User: The target is coenzyme PQQ synthesis protein D (PqqD) from Clostridium.

Target sequence: MNKSNDFKIKLNLNCEVIRNLEIDDADIDGEKVMMDIENGKYYALNEVGSKIWELTKDKIKINDIINVLLSEYEVGEEQCRESTMNFIERLYNDDLIKIA

Starting minibinder: MRRRFLRALLALYREIGRDYRRETGRDLFYLIFDERNPDNVEYPVPGGLPPDLKERLRRAFRRILAEDAQ

In silico complex, binder last:
């Protein structure tokens, strides 16, 4: 136990998430760039990442996001789960996604 | 106001992602461009980007930032 006041909630497949609706995005030819203007960061996403961003406009369980991706794309299940979790955790840590 | 900048970032991402897929067989899921730390573009792949792609990415992003600042 290093610091009691520095804990972040760890995400798991049962967490429900929703995107922060105050975050701007741009839709360019059907793909998204999300913008954290205050921190000067821009998130360019592939088609799958853009789909995740669209799915999180409403409250949704992370496991359900993964199941939609597996049904719509030819991707390995373990790679899909790992990449999706990594992406969502990054967005959560950057305040682009919230736990609902 | 910054739509040309965003188009350039996305185009750069697509170019790097296409070449990454060709060289590795894997998709480049996303890139995070940090205009305050332009050499520190984040790429969430095991082992990082191949050195030639990393160098191209850094050079192109700096060029995009320079053009946007004019």
């Amino acid at each position: 136990m290093n610091k009691s006041n520095d804990f972040k909630i760890k995400l798991n497949l049962n967490c429900e998430v929703i995107r922060n609706l105050e975050i701007d995005d741009a839709d360019i030819d059907g793909e998204k760039v999300m913008m954290d203007i205050e921190n000067g960061k821009y998130y360019a996403l592939n088609e799958v990442g853009s789909k995740i961003w669209e799915l999180t406009k409403d409250k949704i369980k992370i496991n359900d996001i993964i199941n939609v991706l597996l049904s719509e794309y030819e991707v390995g299940e373990e790679q899909c789960r790992e990449s999706t979790m990594n992406f969502i955790e990054r967005l959560y840590n950057d305040d682009l996604i919230k736990i609902a | 106001m910054r739509r040309r900048f965003l188009r350039a970032l996305l185009a750069l991402y697509r170019e790097i992602g296409r070449d990454y897929r060709r060289e590795t067989g894997r998709d480049l899921f996303y890139l995070i461009f940090d205009e305050r730390n332009p050499d520190n573009v984040e790429y969430p792949v095991p082992g990082g980007l191949p050195p030639d792609l990393k160098e191209r990415l850094r050079r192109a992003f700096r060029r995009i930032l320079a053009e946007d600042a004019q």

Reply: All structures and outcomes here are computed predictions about the interface, untested by experiment.

User: How does the binder fare with R to N at position 14, F to I at 33 and E to Q at 42?

Reply: It scores below the starting design, which remains the reference. Binder positions 14 and 42 trade their salt bridges, to target E31 and R90 respectively, for hydrogen bonds, while position 33 keeps its backbone bond to target Y42. Losing the charge pairs may hurt, but no substitution is isolated.

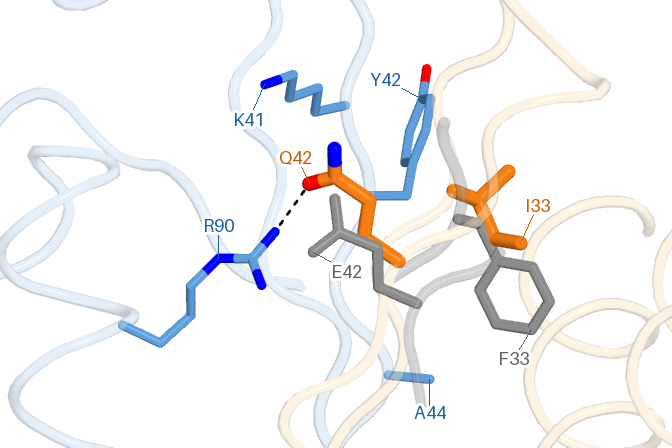
F to I at 33 and E to Q at 42, with old side chains gray, new ones orange and target K41, Y42, A44 and R90 blue. The close-ups each come from a single predicted structure, whose polar contacts are dashed; the discussion ignores those that don't recur across predictions.

User: What about L to E at position 9, E to F at 35 and R to N at 36?

Reply: This variant scores below the reference. Target Y42 loses its packing against binder L9 and F5 and a hydrogen bond from E35, while binder position 36 switches its hydrogen bond from the backbone of target E38 to that of N39. Uncovering the tyrosine ring is a plausible cost.

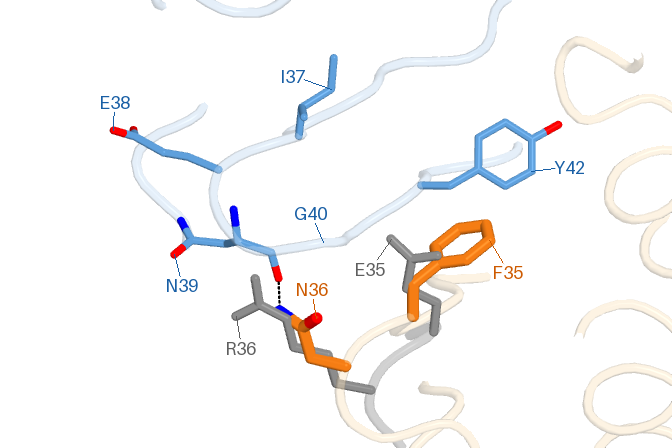
E to F at 35 and R to N at 36, near target E38, N39, G40 and Y42.

User: And L to R at position 10, with I to V at 32?

Reply: The pair scores about level with the reference. On the binder's first helix, R10 gives up target V33 but gains a salt bridge to E31 and a hydrogen bond to the L45 backbone. The shorter binder V32 no longer reaches target R90. Gains and losses may cancel, and neither substitution is kept.

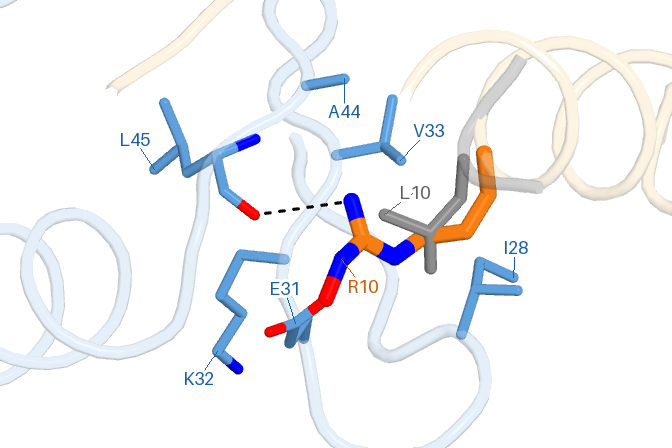
L to R at 10, near target I28, E31, V33 and L45.

User: What does F to H at position 33 do?

Reply: It scores below the reference. Either residue pairs the binder's strand with the backbone of target Y42, so the contacts leave the drop unexplained.

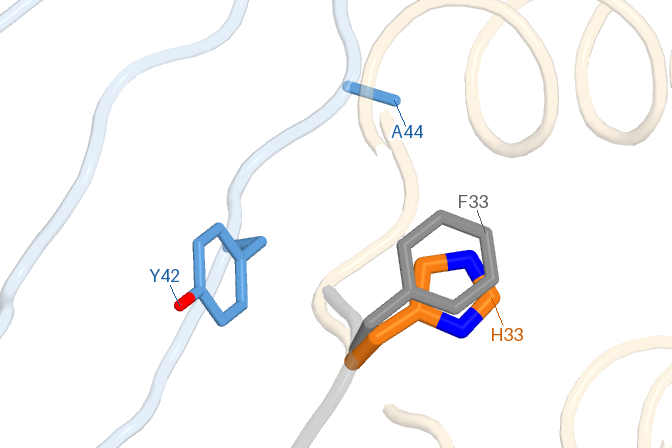
F to H at 33, beside target Y42 and A44.

User: How about Y to E at position 30?

Reply: That scores far below the reference. Y30, on the binder's strand, rests against target L45 and F87, whereas glutamate retains only F87. A charge is probably costly on this hydrophobic patch.

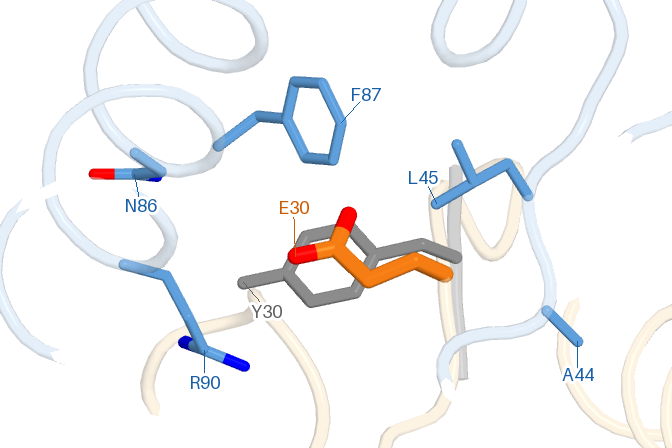
Y to E at 30, near target L45, F87 and R90.

User: And Y to Q at position 30?

Reply: Glutamine also scores far below the reference. No reliable bound arrangement is predicted, so its contacts cannot be compared with the tyrosine's. Since glutamine is neutral, the trouble seems to extend beyond charge to the loss of hydrophobic surface.

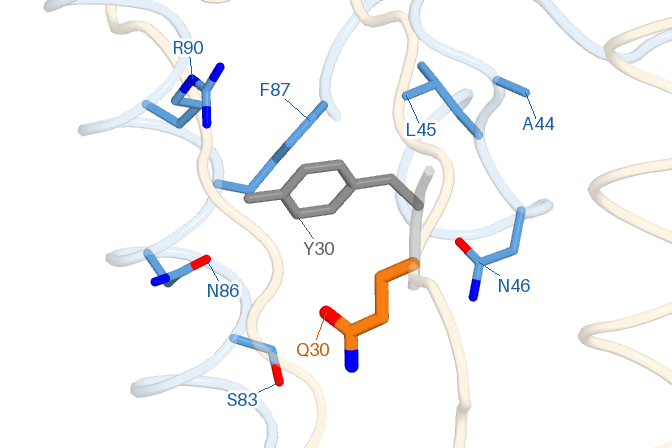
Y to Q at 30, overlaid on the reference pose near target L45 and F87.

User: What happens with I to L at position 32?

Reply: It scores roughly even with the reference and is not adopted. Leucine keeps target K41 and Y43 but loses R90, and binder R7 and F29 part from target I28 and F87, respectively. This strand position appears to tolerate a different aliphatic shape.

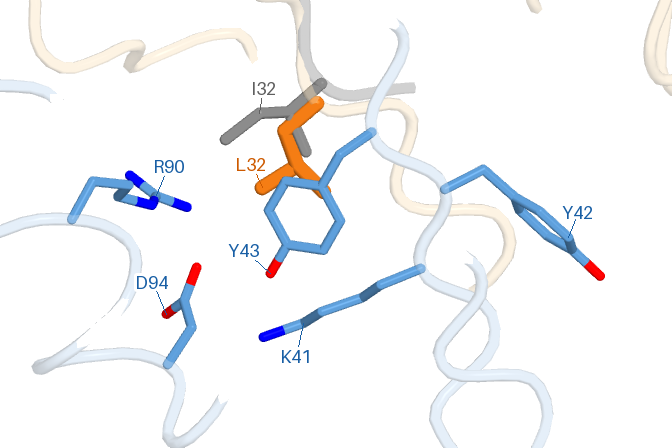
I to L at 32, near target K41, Y43 and R90.

User: What about F to Q at position 29?

Reply: This variant scores above the reference and replaces it. The binder's loop keeps its backbone bond with target N46 but sheds the ring's contacts with target V48, G49 and F87. Those losses do not explain the gain, though they suggest the ring is dispensable in this setting.

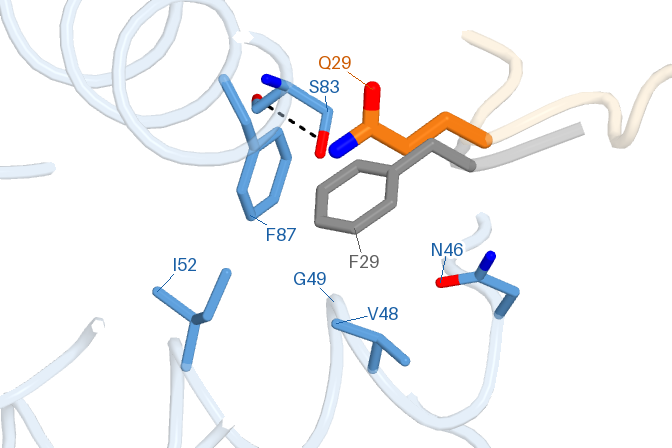
F to Q at 29, near target N46, V48, G49 and F87.

User: How does I to F at position 32 compare?

Reply: It scores below the new reference. Phenylalanine touches target K41, Y43 and R90, as isoleucine does. Some contacts form nearby, while binder R14 loses a hydrogen bond to the backbone of target I28. With leucine and valine tolerated, the ring may simply be too bulky.

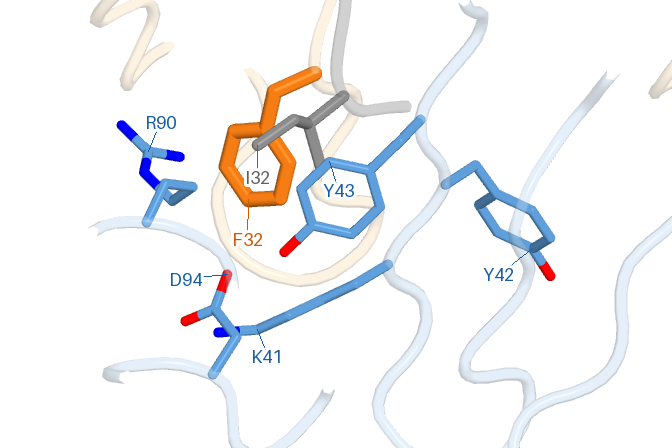
I to F at 32, near target K41, Y43 and R90.

User: And R to Y at position 3?

Reply: The score is about unchanged, so the reference stays. Arginine on the binder's first helix only grazes target A26, D27 and I28. Tyrosine settles against I28, with no evident benefit.

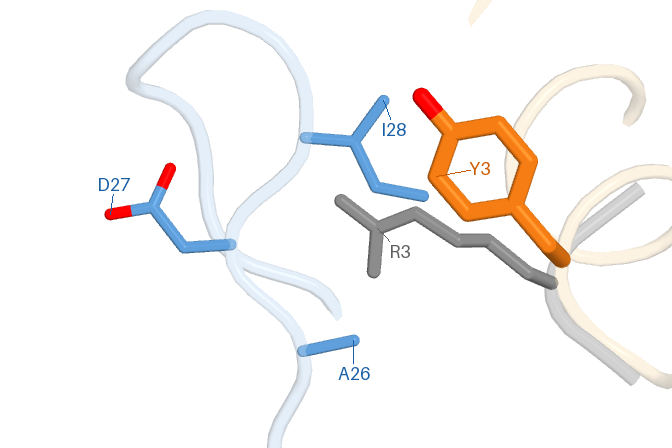
R to Y at 3, beside target A26, D27 and I28.

User: What does L to N at position 31 do?

Reply: It scores far below the reference. The backbone bond to target A44 survives, and neighboring binder residues even gain contacts with target N46 and R90, so contacts do not account for the fall. Asparagine may support the binder's strand or core less well than leucine.

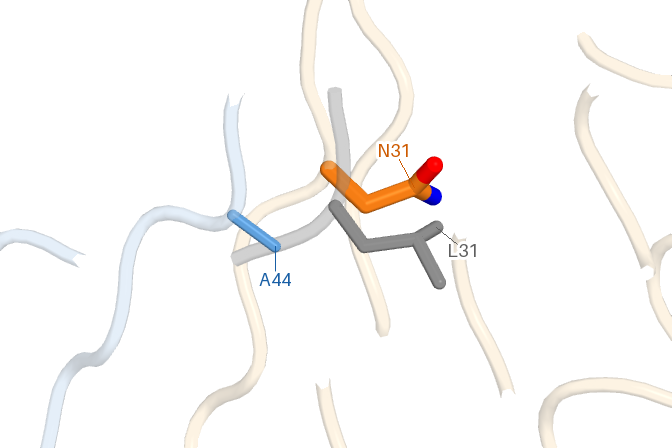
L to N at 31, beside target A44.

User: How about F to R at position 5, Y to L at 30 and L to I at 31?

Reply: Together they score below the reference. Binder R5 still lies against target Y42 and adds a hydrogen bond to it, binder L30 adds target Y43 to L45 and F87, and binder I31 keeps the backbone bond to target A44. These contacts reveal no cause, and no single substitution can be blamed.

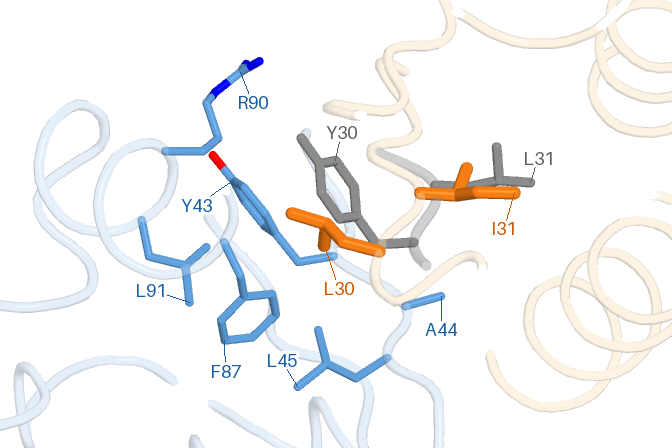
Y to L at 30 and L to I at 31, near target Y43, A44, L45 and F87.

User: And Y to W at position 30, with D to A at 34?

Reply: This pair scores far below the reference. The binder shifts, with W30 touching target F87 but not L45. Binder A34 only brushes target K41, and binder I32 and R36 come away from target K41 and N39, respectively. The large indole may fit poorly, although removing the aspartate could also contribute.

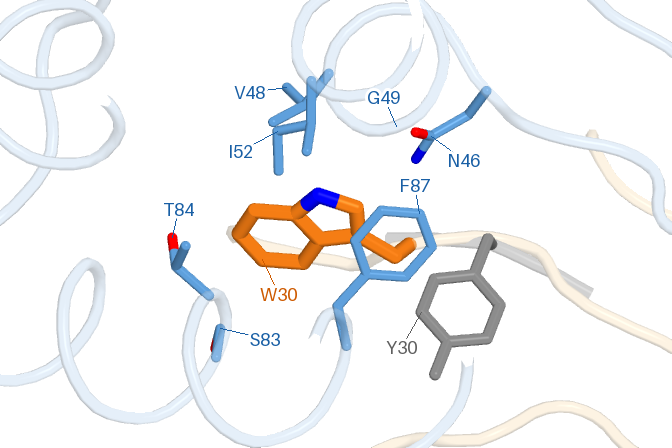
Y to W at 30, with the old binder overlaid on the new pose near target V48, I52, S83 and F87.

User: What about R to I at position 3 and F to L at 33?

Reply: The variant scores below the reference. Binder I3 makes fuller contact with target I28, binder L33 keeps the backbone bond to target Y42, and binder R14 loses its bond to the target I28 backbone. Every variant replacing binder F33 falls, suggesting that phenylalanine matters, though only histidine is tested alone.

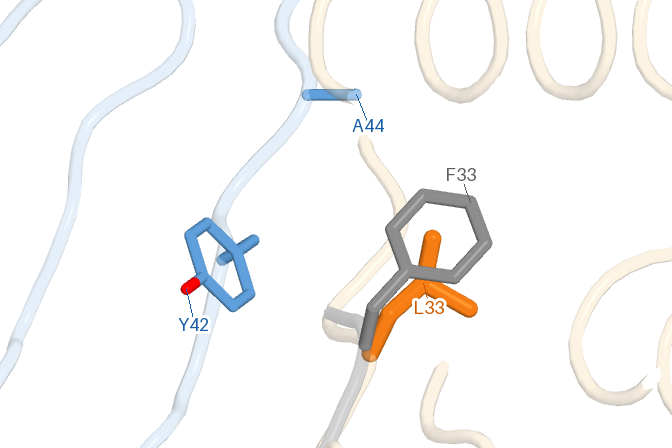
F to L at 33, beside target Y42 and A44.

User: What happens with Y to Q at position 13, Q to F at 29 and Y to M at 30?

Reply: This combination scores above the reference and takes its place. Binder M30 keeps target L45 and F87 and adds Y43, R90 and L91, perhaps because a flexible, nonpolar chain can follow the surface between the target's strand and helix. The restored binder F29 meets target V48, I52, S83 and F87. Binder Q13 still touches target A44 and N46, but loses L45 and the hydrogen bond to N46. Methionine is an appealing explanation, yet the credit belongs to the group.

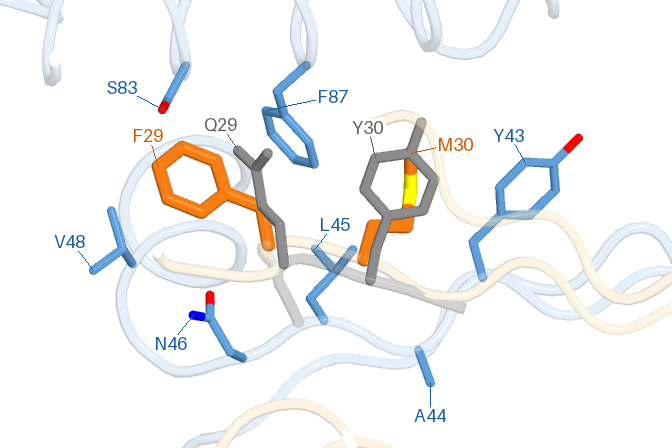
Q to F at 29 and Y to M at 30, near target Y43, L45, V48, S83 and F87.

User: How about D to Y at position 27, L to N at 28 and F to V at 29?

Reply: That loop scores below the reference. Binder Y27 gains packing with target V75, Q79 and S83, and binder N28 keeps its backbone bond to target N46, but the smaller V29 no longer reaches target I52 or S83. Farther off, binder R2 and F5 lose target Y42, and binder L6 loses target M35. These losses may outweigh the local gains.

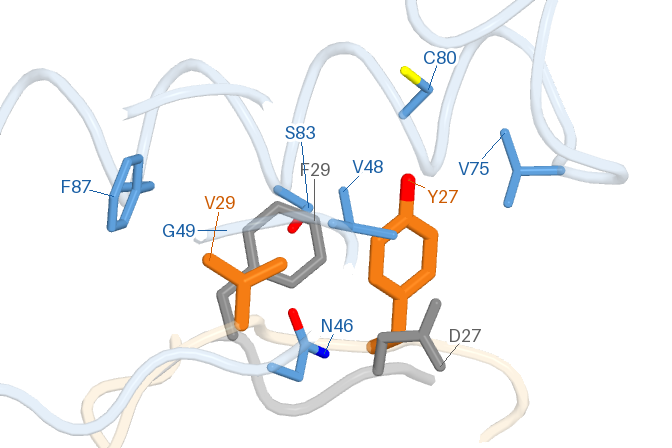
D to Y at 27 and F to V at 29, near target N46, V48, V75, S83 and F87.

User: And P to D at position 44, with L to A at 57?

Reply: The pair scores above the reference, and both are kept. Binder loop position 44 moves from target R90 to F87, while binder E42 gains packing with target R90, and binder F29 with target N46 and G49. Position 57, in the binder's second helix, has no consistent target contact before or after. The loop may sit better, but an indirect effect of alanine is also possible.

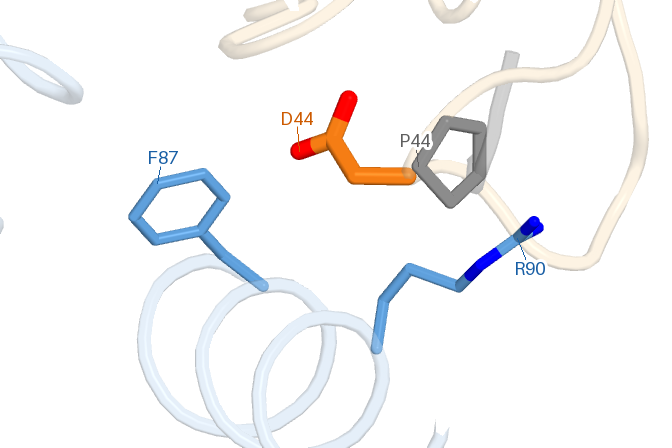
P to D at 44, near target F87 and R90.

User: Which design is best overall?

Reply: That last variant, which scores far above the start. It carries Y to Q at 13, Y to M at 30, P to D at 44 and L to A at 57, with position 29 back to F.

Final sequence: MRRRFLRALLALQREIGRDYRRETGRDLFMLIFDERNPDNVEYDVPGGLPPDLKERARRAFRRILAEDAQ

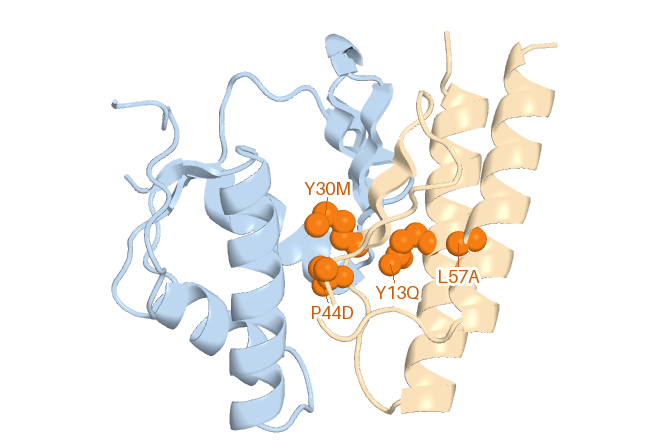
The final complex, with the target pale blue, the binder pale orange and side chains that differ from the start as orange spheres.

User: What does this target want from a binder?

Reply: The predictions favor backbone pairing from binder positions 29, 31, 33 and 35 to target N46, A44, Y42 and G40. Along that stretch, they prefer binder L31 and F33, a modest aliphatic residue at 32, and a hydrophobic side chain at 30 against target L45 and F87, methionine in the best design. Position 29 accepts glutamine or phenylalanine, depending on context.

Grouped substitutions suggest, less firmly, keeping hydrophobic cover over target Y42 from binder positions 5 and 9, and salt bridges from binder R14 and E42 to target E31 and R90. In the binder, the predictions disfavor glutamate, glutamine and possibly tryptophan at 30, asparagine at 31, phenylalanine at 32 and histidine at 33.